The site on transcription-repair coupling factor posed a mixed chemical problem. It was built largely from helices and loops, with glutamates and lysine lying among aliphatic and aromatic side chains. An antibody Fv covering such a surface displaces water from both kinds of group, which is generally favorable for hydrocarbons but costly for charges.

Target sequence: MSHTYLTTEELSMRIKYDARTIRNQLKDSVFLEGIHYIRPFGGRKLLFIWEPIEEELLKNSAMFECFHG

Starting Fv: VH: EVKLQQSGAELVKPGASVKLSCTASGFTILKVLIHWVKQRPGQGLEWIGRITAYFDTIKYDPKFQGKATITVDMYSNIAYLRLTSLTSEDTAVYYCGRHVVRRGDILWGAGTTVTVSS VL: DIELTQSPSSVPVTLGESVSISCRSSTSANDLRGIADLYWFLQRPGQSPQLLIYYGSNLASGVSDRFSGSGSGTDFTLRISRVEAGDFGVYYCLQTYLLPLTFGSGTKLEIK

The two are predicted to dock like this:
């Protein structure tokens, strides 16, 4: 299966977290280099890998709880 | 109370298309994964794909690319599986599954039998 | 693709016996935190699959504690203690670690 690569801004729109929160709070605490993101040019540019991130959020985020009536 | 209600059996001709439905009650499909699985008569289970409605992402097993299309209608809380260009190889029972990943919970519908016959 | 190999393919069992069923994964099914993304199901004749075990070893709600799961990484086992009439059918493992998701080929538990 091929991976989907996202800029910080694209990830921000998909998961509904602002880009500053992603950069400052989630990167390297929840999203790990080599697993959830890469530095394709070795510098400041980040590309996030959607599939591991999706799995992380589905398993560990409270936003994915089923509500019963 | 939590359940998936699948549409009724389909008898269709080769070359046709069919659209199967999976109605969720007792929960919103927005917060879960919906899987589709195929089981040919007397055979094992094959994963077709899944939709994550919250992220609007869909993944398919490459074997089903071009054969299957998964969609959802958030207003009616229904997931759909469309199968195209039907052949005898598509004769199977098709299950939808509710997957709450965080809790490790998977619940399957009762299945829809599709029979492709000339 | 992760291949799941179940063994045996069928096993005749007398009521009251205990039995173990194996599921081997071609690569580790553990996530980054060491949690096995491995599920076990029972499909009774004419029925949809029923979840028994999630994440390798956790008993699903409403399932008898005669069922237990163990293992991690590549080797997983489902144990059924004191087999009852309702336990006959086909058992499947499912891995959800890597796409595409894959099921094992199944183990049929049948009366001896």
């Amino acid at each position: 299966m091929s991976h989907t690569y996202l800029t910080t801004e694209e990830l921000s729109m998909r998961i509904k977290y602002d880009a500053r929160t992603i950069r400052n709070q989630l990167k390297d605490s929840v999203f790990l280099e080599g697993i959830h993101y890469i530095r394709p040019f070795g510098g400041r540019k980040l590309l996030f890998i959607w599939e591991p991130i999706e799995e992380e959020l589905l398993k560990n985020s409270a936003m994915f709880e089923c509500f019963h009536g | 109370e939590v359940k998936l209600q699948q549409s009724g059996a389909e008898l269709v001709k080769p070359g046709a298309s069919v659209k199967l439905s999976c109605t969720a009650s007792g929960f919103t499909i927005l917060k879960v994964l919906i899987h589709w699985v195929k089981q040919r008569p007397g055979q094992g289970l094959e994963w077709i794909g899944r939709i994550t409605a919250y992220f609007d992402t869909i993944k398919y097993d490459p074997k089903f690319q071009g054969k299957a299309t998964i969609t959802v209608d958030m207003y009616s809380n229904i997931a759909y599986l469309r199968l195209t260009s039907l052949t005898s190889e598509d004769t199977a029972v098709y299950y939808c599954g509710r997957h709450v990943v965080r809790r490790g919970d998977i619940l399957w519908g009762a299945g829809t039998t599709v029979t492709v016959s000339s | 693709d992760i291949e799941l190999t179940q063994s045996p393919s069928s096993v005749p069992v007398t009521l009251g016996e205990s039995v173990s069923i194996s599921c081997r994964s071609s690569t580790s099914a553990n996530d980054l935190r060491g949690i096995a993304d491995l599920y076990w199901f029972l499909q009774r004749p004419g029925q949809s699959p029923q979840l028994l075990i999630y994440y390798g070893s956790n008993l699903a709600s409403g399932v008898s504690d005669r069922f237990s799961g163990s293992g991690s990484g590549t080797d997983f086992t489902l144990r059924i203690s004191r087999v009852e009439a309702g336990d006959f059918g086909v058992y499947y493992c499912l891995q959800t670690y890597l796409l595409p998701l894959t099921f094992g080929s199944g183990t049929k538990l049948e009366i001896k």

Every structure and binding outcome here was predicted from computed complexes, and none was measured. HC and LC mark the binder's heavy and light chains, each numbered sequentially rather than by an antibody scheme.

The first design changed LC aspartate 31 to glutamate in CDR-L1, where the aspartate formed a salt bridge with target Lys59. The predicted effect on binding was unfavorable, so the starting Fv remained the current lead. The variant could not be placed reliably on the target. Since the charge was preserved, the extra length may have been the problem.

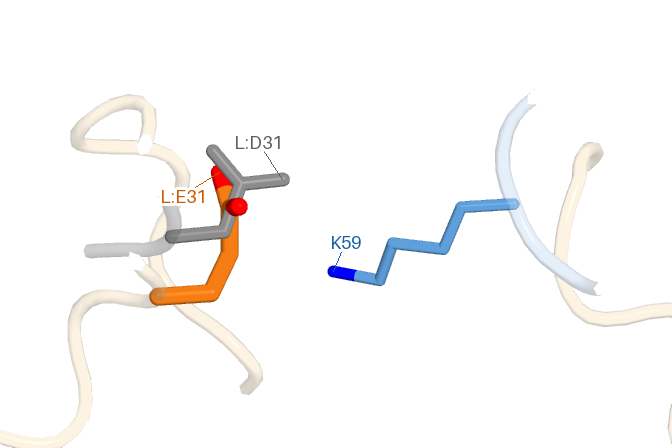
LC aspartate 31 (gray) to glutamate (orange), with target Lys59 (blue). The close-ups each come from a single predicted structure, whose polar contacts are dashed; some don't hold up in repeat predictions, and the text doesn't count them.

In CDR-H2, an edit took HC threonine 52 to leucine. The threonine had hydrogen-bonded to target Glu54. In the modeled complex this was an affinity-enhancing change, and the design became the current lead. Leucine lay against target Glu54, Leu58 and Phe64, and among other shifts HC Lys31 gained contact with that phenylalanine. Burying more nonpolar surface probably outweighed the lost hydrogen bond.

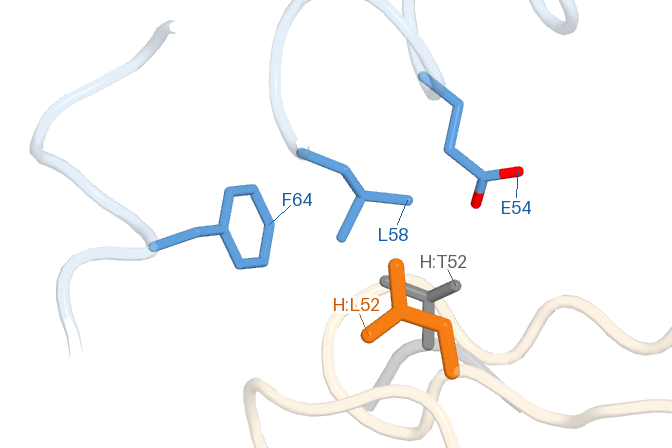
HC threonine 52 to leucine, with target Glu54, Leu58 and Phe64.

Further along that loop came HC phenylalanine 55 to histidine. The phenyl ring had nestled among target Arg14, Ile15, Trp50, Glu54, Leu57 and Phe64. The binder's predicted hold was far weaker, and phenylalanine stayed. No dependable pose emerged, but a smaller, more polar ring plausibly suited this largely hydrophobic pocket poorly.

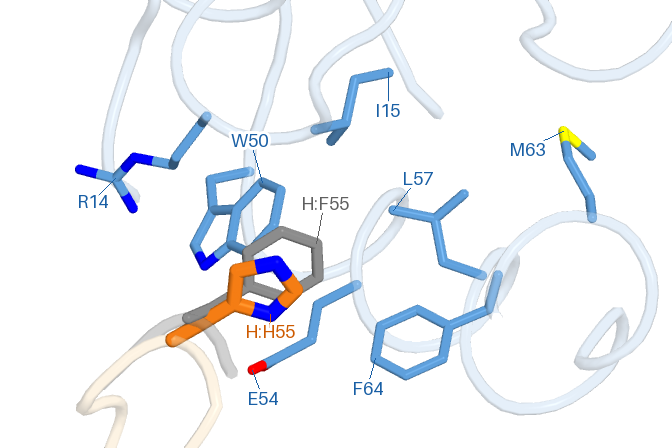
HC phenylalanine 55 to histidine, with target Ile15, Trp50, Leu57 and Phe64.

The next design changed HC arginine 102 to lysine in CDR-H3. The arginine touched target Lys59 and Glu65, shared a main-chain hydrogen bond with Leu58, and bonded to the backbone of Asn60 and Ser61. In sum, the prediction was roughly neutral, and the current lead stood. Lysine kept the Ser61 bond and formed a salt bridge with Glu65, which may have offset the bonds it lost.

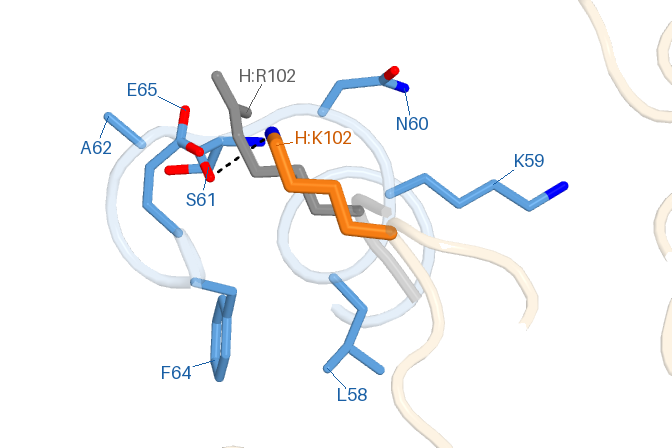
HC arginine 102 to lysine, with target Leu58, Lys59, Asn60, Ser61 and Glu65.

Back in CDR-L1, LC leucine 32 to tyrosine replaced a side chain that rested on target Ile35. The computed effect on binding was favorable, and this design became the current lead, carrying HC Leu52 with it. Tyrosine spread across target Leu32, Ile35, His36 and Glu56 and hydrogen-bonded to the glutamate. A broad ring with a polar tip seemed well matched to this partly polar patch.

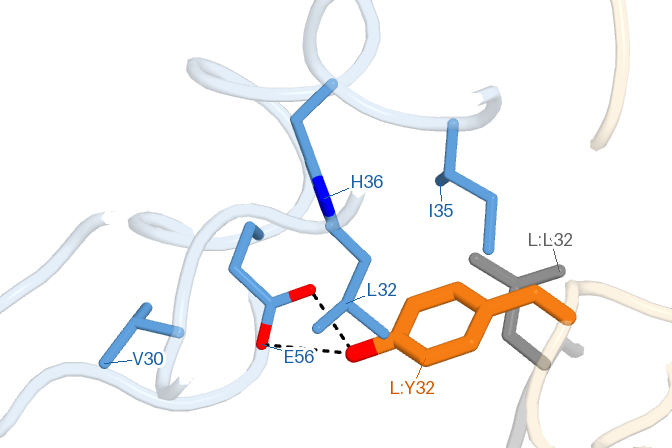
LC leucine 32 to tyrosine, with target Leu32, Ile35, His36 and Glu56.

Beside it, LC aspartate 31 to threonine revisited the residue paired with target Lys59. For the modeled complex, the edit was affinity-reducing, and it was dropped. Threonine only grazed the lysine, and LC Tyr32 lost its packing against target Glu56. Taken with the glutamate result, this suggested that the position needed both a negative charge and the short reach of aspartate.

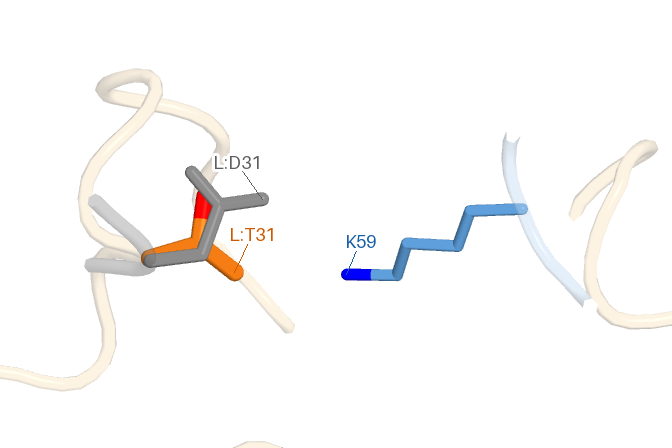
LC aspartate 31 to threonine, with target Lys59.

Another CDR-L1 design changed LC aspartate 37 to glutamine. This aspartate also formed a salt bridge with target Lys59, while sitting near the like charge of Glu55. The variant's hold was predicted to be weaker, so aspartate remained. Glutamine hydrogen-bonded to Lys59, and LC Tyr55 lost contact with that lysine. The ion pair was apparently worth more than relief from the nearby repulsion.

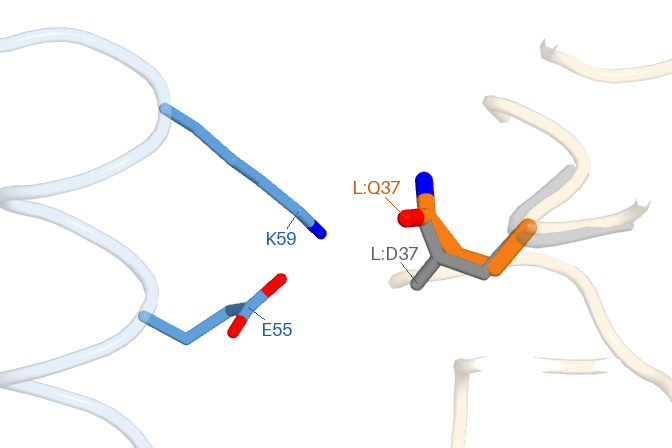
LC aspartate 37 to glutamine, with target Glu55 and Lys59.

HC leucine 52 to serine altered the CDR-H2 residue now lying against target Glu54, Leu58 and Phe64. The prediction amounted to a setback, and leucine was retained. Serine merely brushed Glu54, and several contacts elsewhere rearranged. Both small hydroxyl-bearing residues had now fared worse than leucine, supporting the inference that nonpolar bulk mattered here.

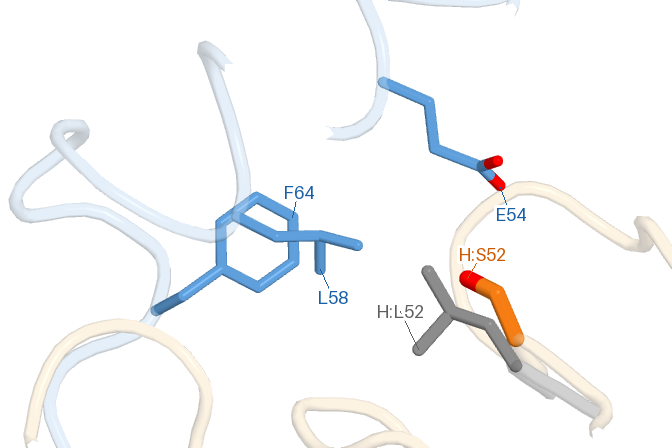
HC leucine 52 to serine, with target Glu54, Leu58 and Phe64.

In CDR-H3 came HC arginine 103 to lysine. The arginine had paired with target Glu65 in the starting complex, but in the current lead it only skimmed Cys66 and His68. The predicted effect on binding was essentially nil, and the edit was not kept. Lysine found no lasting target contact, and there had probably been little to lose.

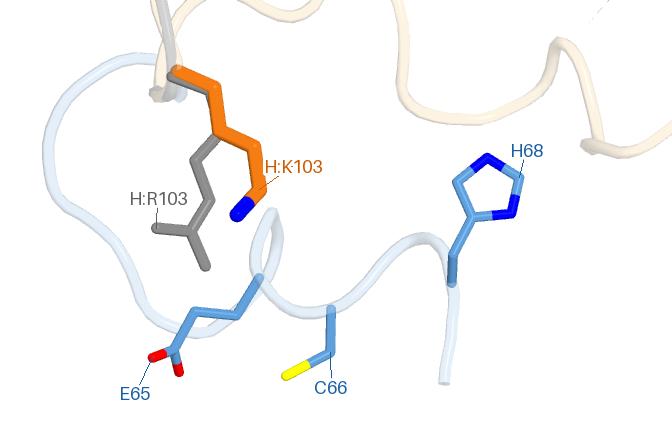
HC arginine 103 to lysine, with target Glu65, Cys66 and His68.

HC phenylalanine 55 to valine replaced the ring seated among target Ile15, Trp50, Glu54, Leu57 and Phe64. This sharply reduced the modeled affinity of the complex, and the current lead was unchanged. Valine reached only target Arg14 and Trp50, while HC Arg102 lost its bonds to the target's Asn60 and Ser61 backbone. The short side chain likely left the pocket underfilled, with effects extending to another loop.

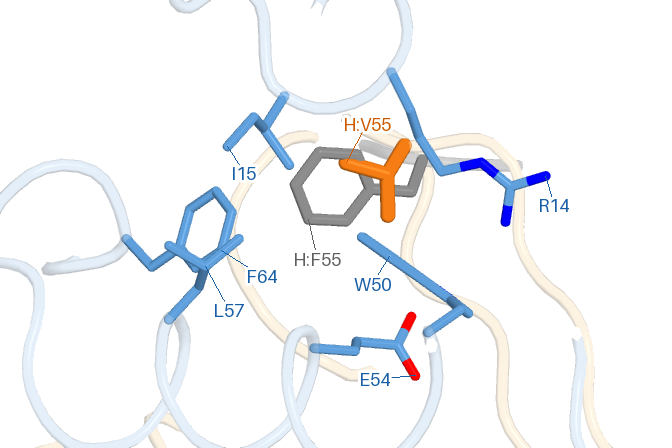
HC phenylalanine 55 to valine, with target Arg14, Ile15, Trp50, Leu57 and Phe64.

In CDR-H1, a design changed HC lysine 31 to isoleucine. The lysine leaned on target Phe64 and hydrogen-bonded to the backbone of Met63. The binder's computed hold was weaker, so lysine stayed. Isoleucine preserved the Phe64 contact but not the hydrogen bond. That loss may explain the result, although contacts also shifted elsewhere.

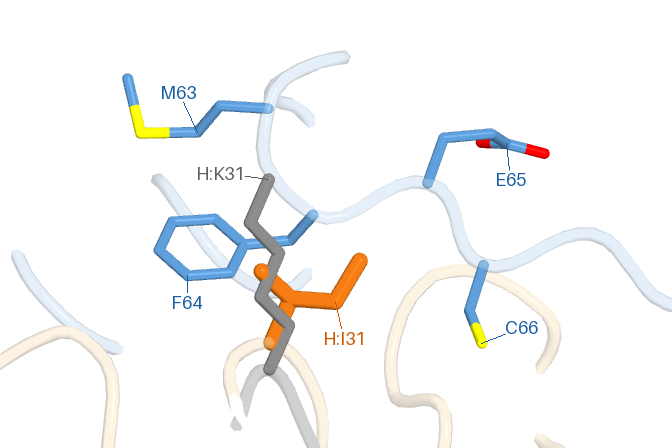
HC lysine 31 to isoleucine, with target Met63 and Phe64.

HC arginine 50 to leucine exchanged the CDR-H2 residue that formed a salt bridge with target Glu54. The predicted outcome was a large setback, and the edit was discarded. The complex was too uncertain for its contacts to be read. One reasonable inference was that covering Glu54 without a countercharge carried a heavy cost.

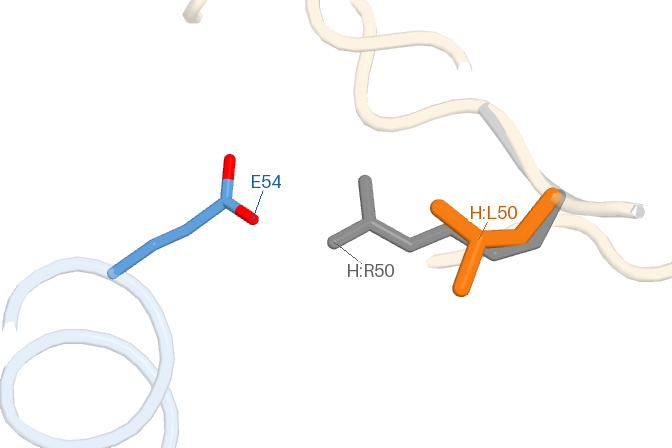
HC arginine 50 to leucine, with the variant overlaid on the earlier design's pose beside target Glu54.

Next, HC phenylalanine 55 to methionine put a flexible chain where the ring met target Ile15, Trp50, Glu54, Leu57 and Phe64. The expected effect on binding was strongly unfavorable, and phenylalanine remained. Methionine still touched Ile15, Trp50 and Phe64 but missed Glu54 and Leu57. Hydrophobicity alone seemed insufficient without the breadth and rigidity of a ring.

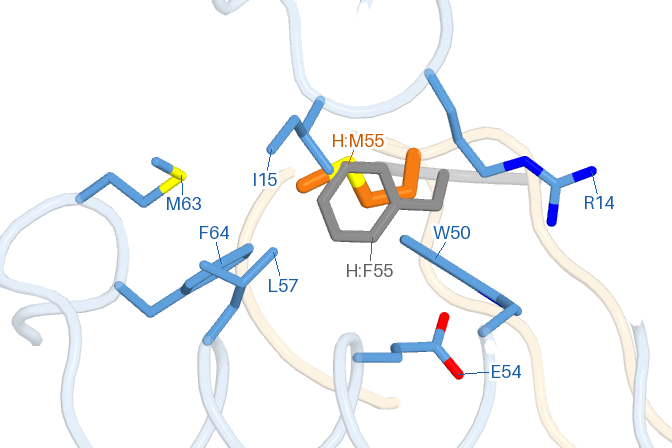
HC phenylalanine 55 to methionine, with target Ile15, Trp50, Glu54, Leu57 and Phe64.

In CDR-L3, LC proline 100 to threonine changed a residue in only glancing contact with target Met1. In the modeled complex the edit was affinity-enhancing, and it joined the earlier two in the current lead. Threonine itself hardly touched Met1, so its own contacts did not explain the gain. However, LC Leu98 now lay against target Met1, Glu51 and Pro52, while LC Leu99 and HC Pro62 let go of Met1. Removing proline's backbone constraint may have let the loop settle more favorably.

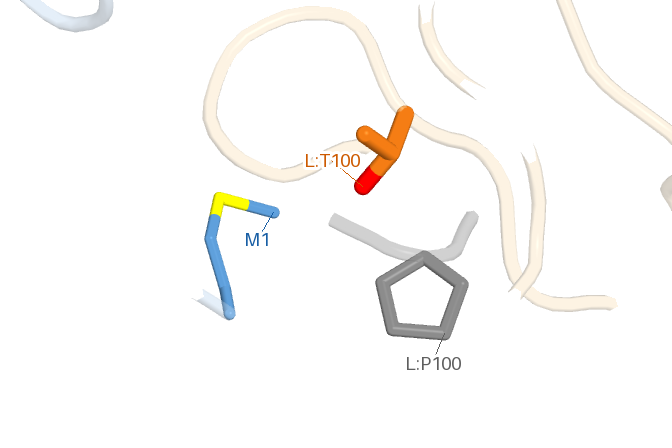
LC proline 100 to threonine, with the old binder overlaid on the new pose beside target Met1.

HC phenylalanine 55 to tryptophan enlarged the ring that contacted target Ile15, Trp50, Glu54, Leu57 and Phe64. The binder's predicted hold was about the same, and the current lead kept phenylalanine. Tryptophan traded Ile15 for Leu58 on the target and hydrogen-bonded to the backbone of Arg14. Set beside histidine, valine and methionine, it suggested that the pocket preferred a large, mostly nonpolar aromatic ring.

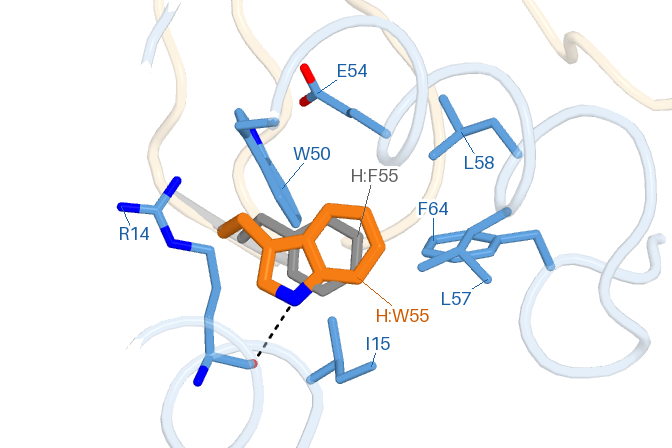
HC phenylalanine 55 to tryptophan, with target Arg14, Ile15, Trp50, Leu57, Leu58 and Phe64.

The best design overall combined HC threonine 52 to leucine, LC leucine 32 to tyrosine and LC proline 100 to threonine. It was predicted to bind far better than the starting Fv, and its interface was modeled with confidence.

Final Fv: VH: EVKLQQSGAELVKPGASVKLSCTASGFTILKVLIHWVKQRPGQGLEWIGRILAYFDTIKYDPKFQGKATITVDMYSNIAYLRLTSLTSEDTAVYYCGRHVVRRGDILWGAGTTVTVSS VL: DIELTQSPSSVPVTLGESVSISCRSSTSANDYRGIADLYWFLQRPGQSPQLLIYYGSNLASGVSDRFSGSGSGTDFTLRISRVEAGDFGVYYCLQTYLLTLTFGSGTKLEIK

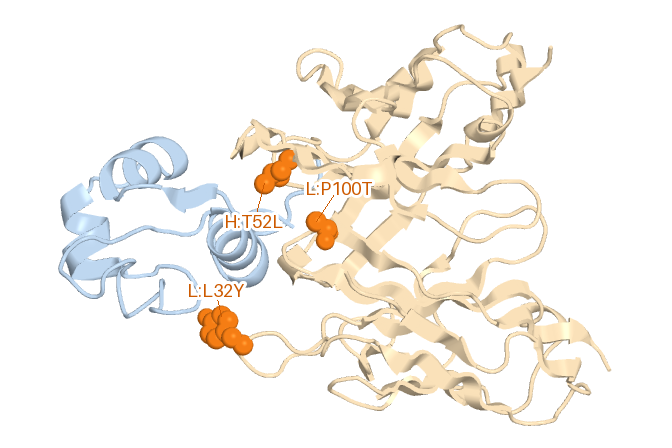
The final complex, with the target pale blue, the binder pale orange and the side chains that differ from the start as orange spheres.

Against this target, the predictions favored a hydrophobic center in CDR-H2: phenylalanine or tryptophan at HC 55 against target Trp50, Leu57 and Phe64, and leucine at HC 52 against target Leu58. Around it they favored matched charges, with HC Arg50 facing target Glu54 and LC Asp31 and Asp37 facing target Lys59. They also preferred tyrosine at LC 32, a hydrogen-bonding lysine at HC 31, and threonine over proline at LC 100, while arginine and lysine served about equally at HC 102 and 103. The edits they disfavored most were smaller or nonaromatic side chains at HC 55 and leucine in place of HC Arg50. They also argued against small polar residues at HC 52, isoleucine at HC 31, neutralizing either LC aspartate, or lengthening LC Asp31.